The target was a putative XRE family transcriptional regulator from Lactococcus, possibly a single domain of it.

Target sequence: MTNETLPLKKHRLLHDLTQKQVAEKIGVSKEAVSNWERGLTFPTPPNIDKLCELYDTNYTLINFYPNIPFNGISKHLTT

Starting nanobody binder, numbered sequentially along the chain: QVQLVESGGGLVQAGGSLTLSCVASGRTDSLRRMGWFRQAPGKEREFVAAISRLLGLANYADSVKGRFTISRDDAKNTVYLQMNSLKPEETAVYYCAASNHPSRRNSESIYQYWGQGTQVTVSS

This is the structural model for those sequences.
Amino acid sequence: MTNETLPLKKHRLLHDLTQKQVAEKIGVSKEAVSNWERGLTFPTPPNIDKLCELYDTNYTLINFYPNIPFNGISKHLTT
Amino acid sequence: QVQLVESGGGLVQAGGSLTLSCVASGRTDSLRRMGWFRQAPGKEREFVAAISRLLGLANYADSVKGRFTISRDDAKNTVYLQMNSLKPEETAVYYCAASNHPSRRNSESIYQYWGQGTQVTVSS
């Protein structure tokens, strides 16, 4: 059985939101949102809950660990 | 273990206004969504309005948009439904409902906790 998840960036784009708009709604910096989406940092549990409310989803449908570019250039993106 | 207690129901004339309250008690810190459903005699229970607990995002059934307003008081674990311009067809038992899921979906199935209901009667 396949569980399909989406990275944070895809959830945001489905709602036509910019990183700045998400940051304002969650109460964090735009840089925090960017870093979460790039996999450089991980949101705290309270911020995960707010993201789920904002994106109308639950944490089991979010991929928090997107593929990291191999050799710093290549990307392995799913969906 | 969450208990929901509705209040504020009653008899009101068409065109009138009424405010419903729902107080949550018990293990409320895990609640992520609270809202209202209603059931008229002989009809299925239908969604009215809901509000998310963390961001305060509200959504409404099309039939009540612009007339009903849902709000919350997190300090009291209470949600309110302000109903304006009431119509006789809105006569129903109004149920408070709550969920641990953050989704804003209107489906009855995501709501885990239910109150006993409060009667609203709108006379013509």

All structures and effects described here were predicted by computation, and none was measured experimentally.

## Trial 1: L55F

The L55F variant was set against the starting design, the first reference, and its predicted binding was inferior. Binder Leu55, in CDR2, had packed against target Lys50, Glu53 and Leu54, with a backbone hydrogen bond to Glu53. The variant could not be placed reliably, so poor accommodation of the larger, rigid ring was only a possible explanation.

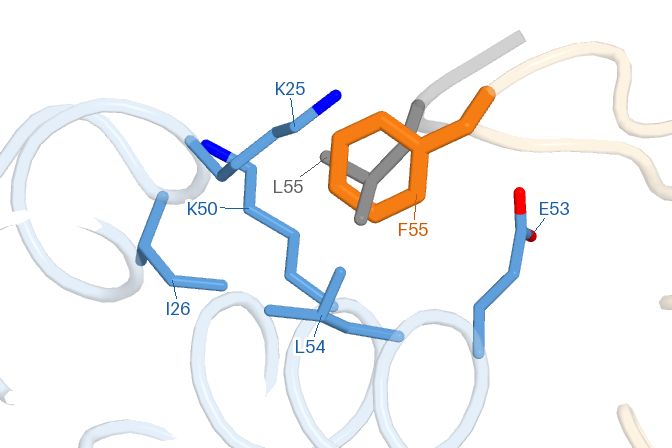
L55F near target Ile26, Lys50, Glu53 and Leu54, with the old side chain in gray, the new one in orange and target residues in blue. Here and below, any dashes link polar atoms that lie close in one sampled model; the description keeps to bonds found in a majority of the models.

## Trial 2: L55Y+G56V

After L55Y+G56V, the binder showed a predicted loss in affinity relative to the reference. A second aromatic residue replaced binder Leu55, while the neighbouring Gly56, which had only grazed target Glu53, acquired a branched side chain. No dependable binding mode emerged. Either the added bulk or the loss of glycine's backbone freedom could have disturbed CDR2.

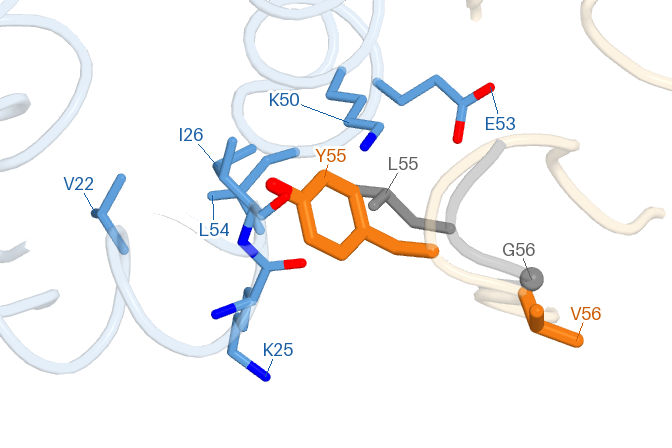
L55Y+G56V laid onto the reference pose, near target Lys25, Ile26, Lys50, Glu53 and Leu54.

## Trial 3: R32H+S52R

Checked in silico, R32H+S52R looked like a downgrade. Binder Arg32, in CDR1, had formed a salt bridge with target Asp49, and binder Ser52, in CDR2, had packed against and hydrogen-bonded to target Glu53. Histidine is shorter than arginine and mostly uncharged, while arginine is far larger than serine. The variant's position was uncertain, and neither substitution could be singled out.

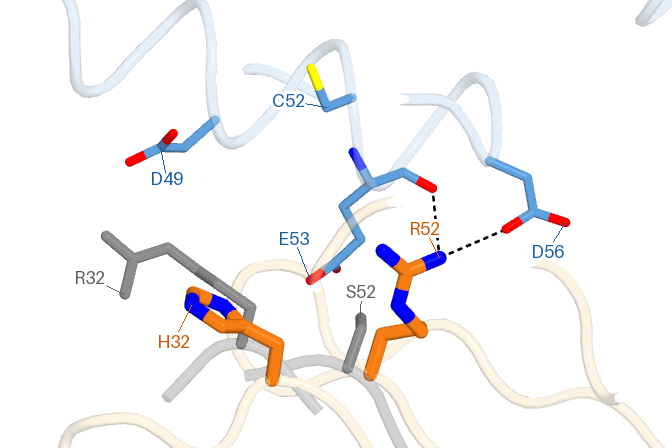
R32H+S52R near target Asp49, Cys52, Glu53 and Asp56.

## Trial 4: L57G

Grafting L57G onto the reference loosened its predicted grip on the target. Binder Leu57, in CDR2, had rested against target Leu54. Glycine offers no side chain for such a hydrophobic contact and makes a loop more flexible. Either effect may have mattered, but the variant's contacts could not be established.

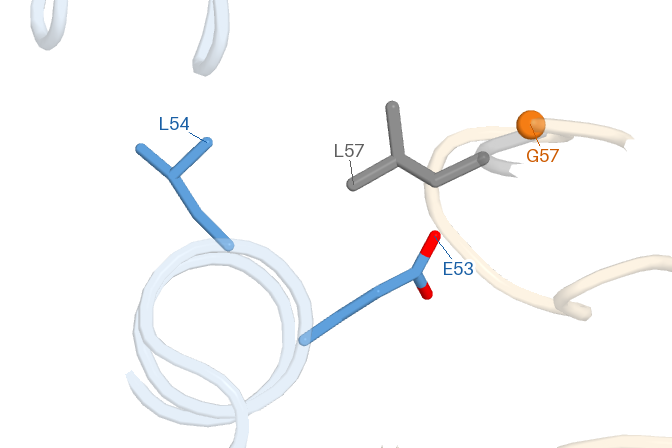
L57G near target Glu53 and Leu54.

## Trial 5: L55D

L55D was a predicted loss for binding. It put a short carboxylate where binder Leu55 had lain against target Lys50, Glu53 and Leu54, and gave no trustworthy pose. Aspartate is costly to bury and could be repelled by Glu53. Together with the aromatic variants, this suggested that the site suited a nonpolar side chain of moderate size.

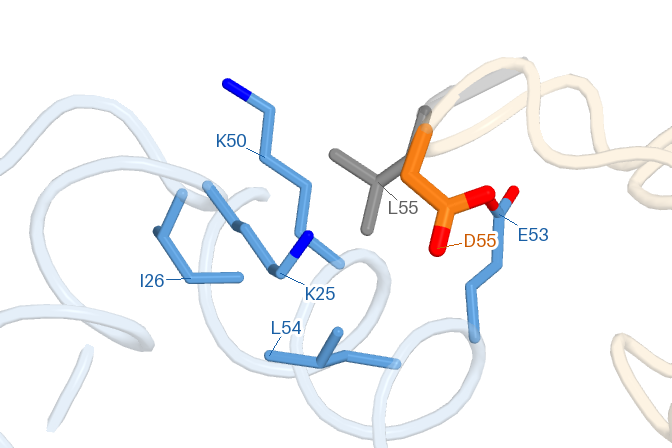
L55D laid onto the reference pose, near target Ile26, Lys50, Glu53 and Leu54.

## Trial 6: H101D+S103I

H101D+S103I, both in CDR3, registered as a predicted improvement on the reference. Binder Ser103 had hydrogen-bonded to target Asp56, whereas Ile103 packed against target Thr57 and Asn58. Binder His101 had made no stable contact, and Asp101 only brushed target Asn58. Binder Arg104 lost its hydrogen bonds to the backbone of target Glu53 and Leu54.

Nonpolar packing on the target loop may have outweighed the lost hydrogen bonds, although the two substitutions were not separated. The variant became the reference.

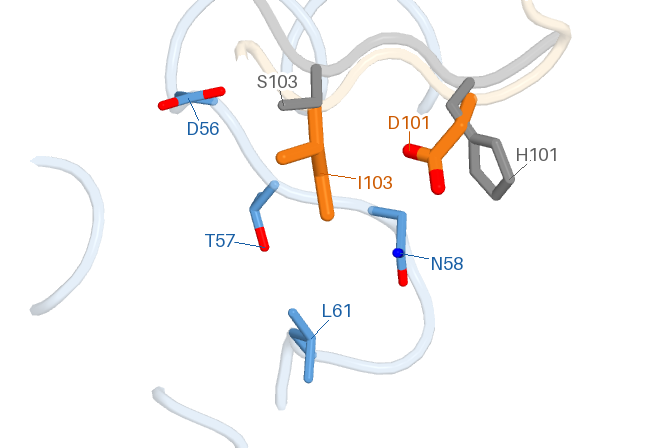
H101D+S103I near target Asp56, Thr57, Asn58 and Leu61.

## Trial 7: S52D+L57F

Set against the new reference, S52D+L57F had markedly inferior predicted binding. Binder Ser52 had hydrogen-bonded to target Glu53, and aspartate would bring a like charge to that carboxylate. Phenylalanine also added bulk where binder Leu57 had met target Leu54. Repulsion was a plausible cause, but the paired change and an unresolved binding mode left this open.

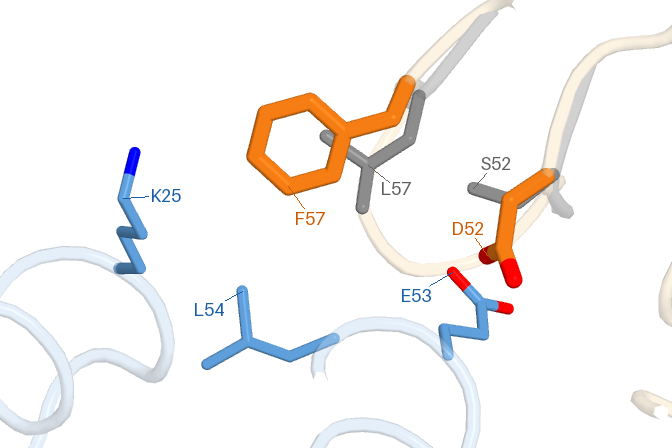
S52D+L57F laid onto the reference pose, near target Lys25, Glu53 and Leu54.

## Trial 8: L54F+P102Y

After L54F+P102Y, the binder showed a large predicted gain in affinity. Binder Pro102, in CDR3, had packed against target Cys52 and Asn58. Tyr102 kept both contacts, extended to target Asp49 and Tyr59, and hydrogen-bonded to Asp49. In CDR2, binder Phe54 retained the leucine's packing on target Asp49 and Glu53 and its backbone hydrogen bond to Glu53, but no longer lay against Lys50. Binder Leu55 also lost its packing on target Glu53, and binder Ile103 its packing on target Asn58.

Tyrosine's broad ring and hydroxyl offered a likely explanation, though Phe54 may have contributed. Both substitutions were carried forward.

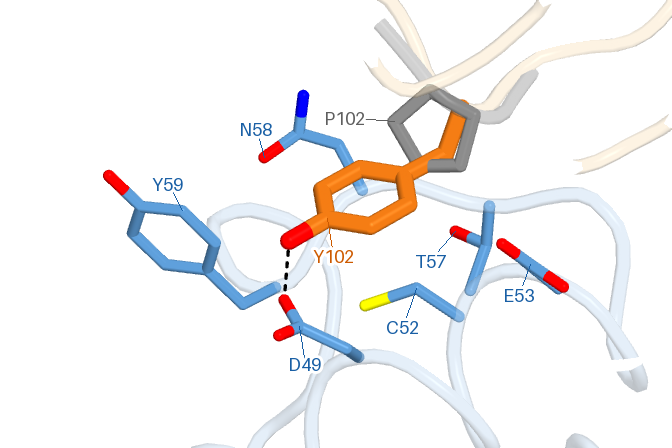
P102Y near target Asp49, Cys52, Asn58 and Tyr59.

## Trial 9: S52T

In silico, S52T looked like a downgrade from the reference. Binder Thr52 packed against and hydrogen-bonded to target Glu53 just as serine had, so the contacts did not explain the loss. The extra methyl group may have fitted poorly in CDR2.

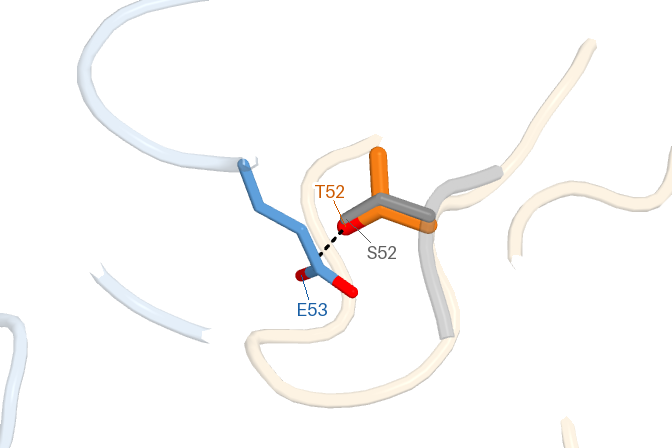
S52T beside target Glu53.

## Trial 10: F54L+Y102V

Introducing F54L+Y102V greatly loosened the binder's predicted grip. Binder Val102 reached only target Cys52, giving up the tyrosine's hydrogen bond to Asp49 and its packing on Asp49, Asn58 and Tyr59. The restored binder Leu54 regained target Lys50, while binder Leu55 and Leu57 recovered contacts with target Glu53 and Leu54, respectively.

These recoveries evidently did not compensate. The result was consistent with a major role for Tyr102, but positions 54 and 102 had again changed together.

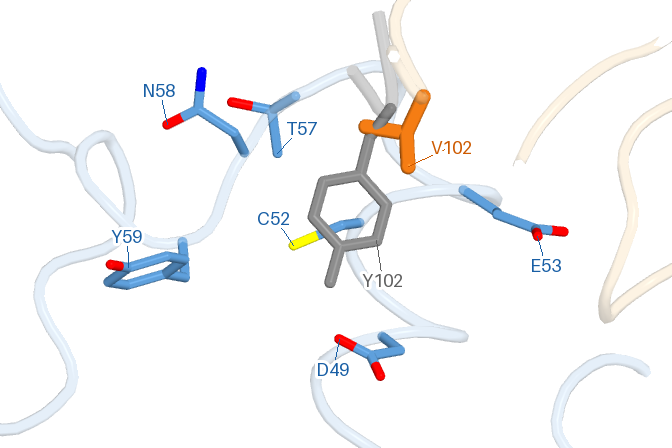
Y102V near target Asp49, Cys52, Asn58 and Tyr59.

## Trial 11: I103D

I103D was a large predicted loss for binding. Binder Ile103 had packed against target Asp56 and Thr57, whereas Asp103 made only marginal contact with Asp56. Binder Tyr102 also traded its packing on target Asn58 for Glu53. This single substitution suggested that position 103 benefited from nonpolar bulk and was ill suited to a negative charge beside target Asp56.

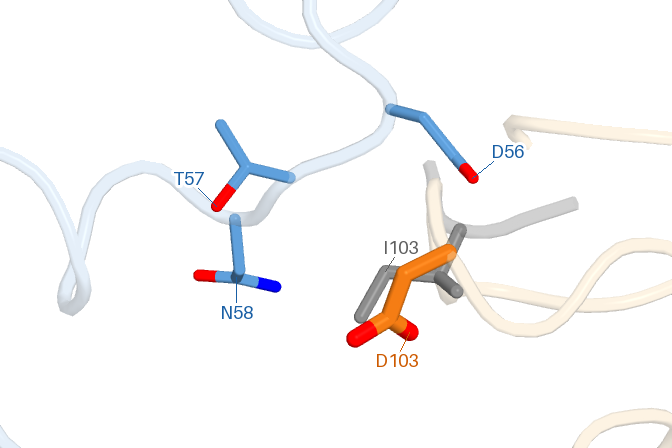
I103D near target Asp56, Thr57 and Asn58.

## Trial 12: I110N

I110N was computed to be an improvement on the reference. Neither isoleucine nor asparagine at this CDR3 position made lasting contact with the target, but binder Arg104 gained packing against target Asp56. The effect was presumably indirect, perhaps through the conformation of the loop. This variant became the reference.

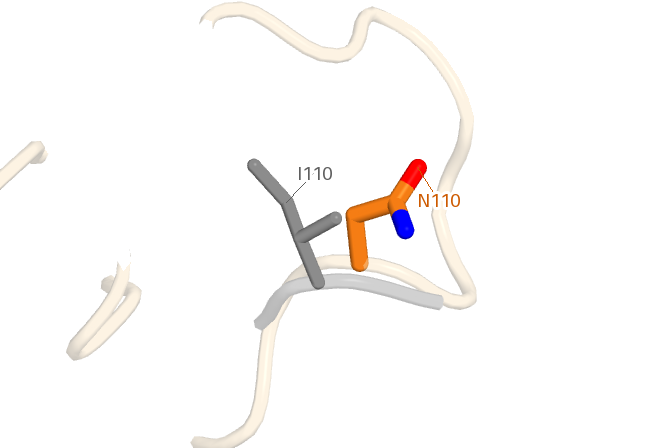
I110N, with no target residue close enough to be drawn.

## Trial 13: L57I+N106Y

Compared with the reference, L57I+N106Y was essentially indistinguishable in predicted binding. Binder Leu57 by now only skimmed target Glu53 and Leu54, and Ile57 packed against Glu53. Binder position 106, in CDR3, had no persistent target contact as either asparagine or tyrosine. A salt bridge between binder Arg32 and target Asp49, absent from the reference, reappeared without evident net benefit. The reference was retained.

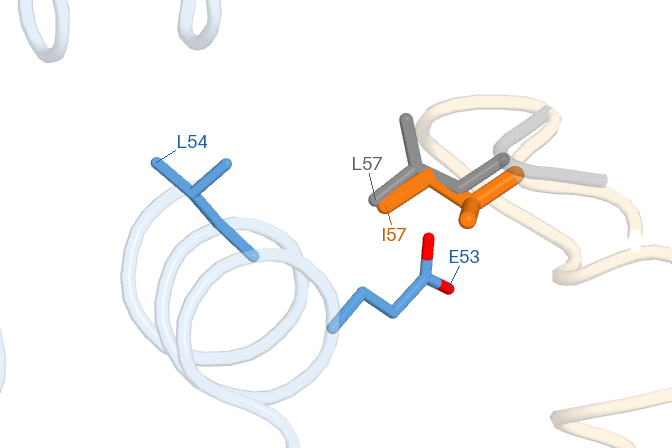
L57I, from the L57I+N106Y variant, near target Glu53 and Leu54.

## Trial 14: L57I+R105G

After L57I+R105G, predicted affinity remained about level with the reference. Binder Ile57 again packed against target Glu53, and neither Arg105 nor Gly105 in CDR3 engaged the target consistently. Binder Arg104 lost its salt bridge with target Asp56 but gained a hydrogen bond to the backbone of target Glu53. These changes may have offset one another, and neither substitution was kept.

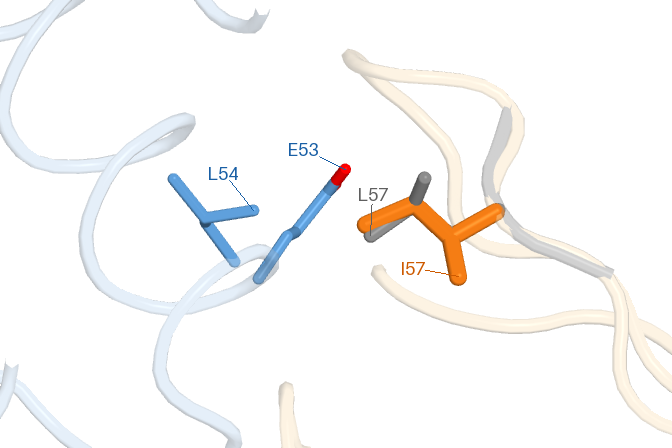
L57I, from the L57I+R105G variant, near target Glu53 and Leu54.

## Trial 15: S52G+L55F

Modelled in silico, S52G+L55F looked like a severe downgrade. Binder Gly52 lost the serine's hydrogen bond to target Glu53 and scarcely reached that residue. Binder Leu55 had packed against target Ile26, Lys50 and Leu54. Phe55 kept the first two and the backbone hydrogen bond to Glu53, but exchanged Leu54 for packing on Lys25 and Glu53.

Binder Tyr102 lost both its hydrogen bond and its packing with target Asp49, and binder Phe54 shifted from target Glu53 to Lys50. New salt bridges from binder Arg32 and Arg33 to target Asp49 and Asp56, respectively, did not rescue the design. The CDR2 changes appeared to have unsettled the wider interface, though their shares could not be separated.

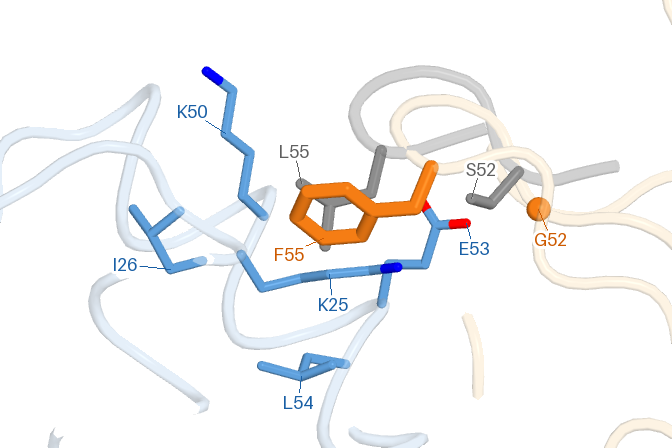
S52G+L55F near target Lys25, Ile26, Lys50, Glu53 and Leu54.

## Trial 16: L57I

Grafting L57I alone onto the reference left its predicted grip essentially unchanged. Binder Ile57 packed against target Glu53 where leucine had made only glancing contact, and binder Arg104 gained a hydrogen bond to the backbone of target Glu53. Position 57 thus appeared to accept either isomer, which also implied that N106Y and R105G had each been close to neutral. The reference was unchanged.

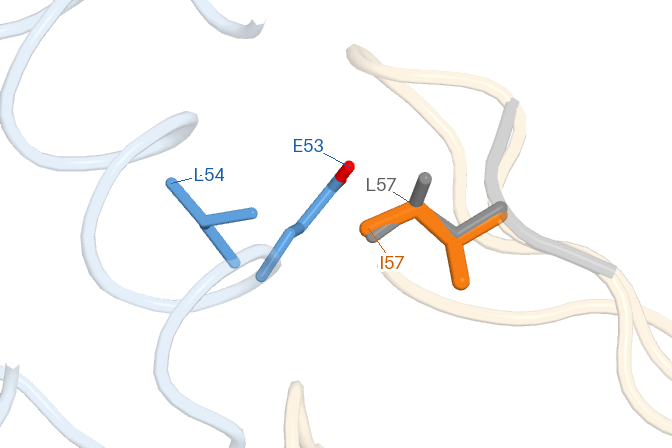
L57I near target Glu53 and Leu54.

## Final design

The best design was the reference established in trial 12, carrying L54F+H101D+P102Y+S103I+I110N. Its predicted binding was far better than that of the starting design, and its interface was modelled with moderate confidence.

Final sequence: QVQLVESGGGLVQAGGSLTLSCVASGRTDSLRRMGWFRQAPGKEREFVAAISRFLGLANYADSVKGRFTISRDDAKNTVYLQMNSLKPEETAVYYCAASNDYIRRNSESNYQYWGQGTQVTVSS

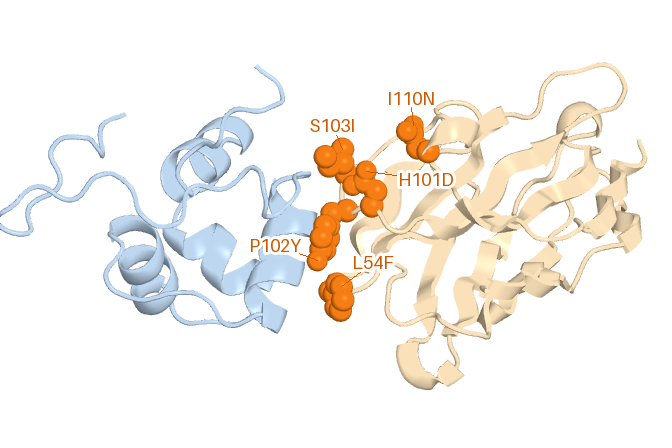
The final complex, with the target in pale blue, the binder in pale orange and side chains that differ from the start as orange spheres.

## What the predictions favored

On the target's helical surface, the predictions favored a CDR2 organized around Glu53. Binder Ser52 hydrogen-bonded to this residue, as did the backbone of binder Arg53, Phe54 and Leu55. Position 52 was best served by serine's small hydroxyl side chain: even threonine was worse, and arginine, aspartate and glycine appeared only in poorer double variants. Position 55 suited leucine, packed against target Ile26, Lys50 and Leu54, rather than an aromatic or acidic residue. Position 57 accepted leucine or isoleucine, while glycine was unfavorable in the starting design.

In CDR3, the predictions favored Tyr102, which hydrogen-bonded to target Asp49 and packed against Asp49, Cys52 and Asn58, although its benefit was never separated from that of Phe54. They also favored nonpolar Ile103 against target Asp56 and Thr57, with binder Arg104 forming a salt bridge to Asp56. Away from the target, asparagine was preferred to isoleucine at binder position 110.

The main changes to avoid were acidic side chains at binder positions 55 and 103, disruption of the Ser52 hydrogen bond, and replacement of the Phe54 and Tyr102 pair with smaller aliphatic residues. Additional salt bridges did not by themselves ensure better predicted binding.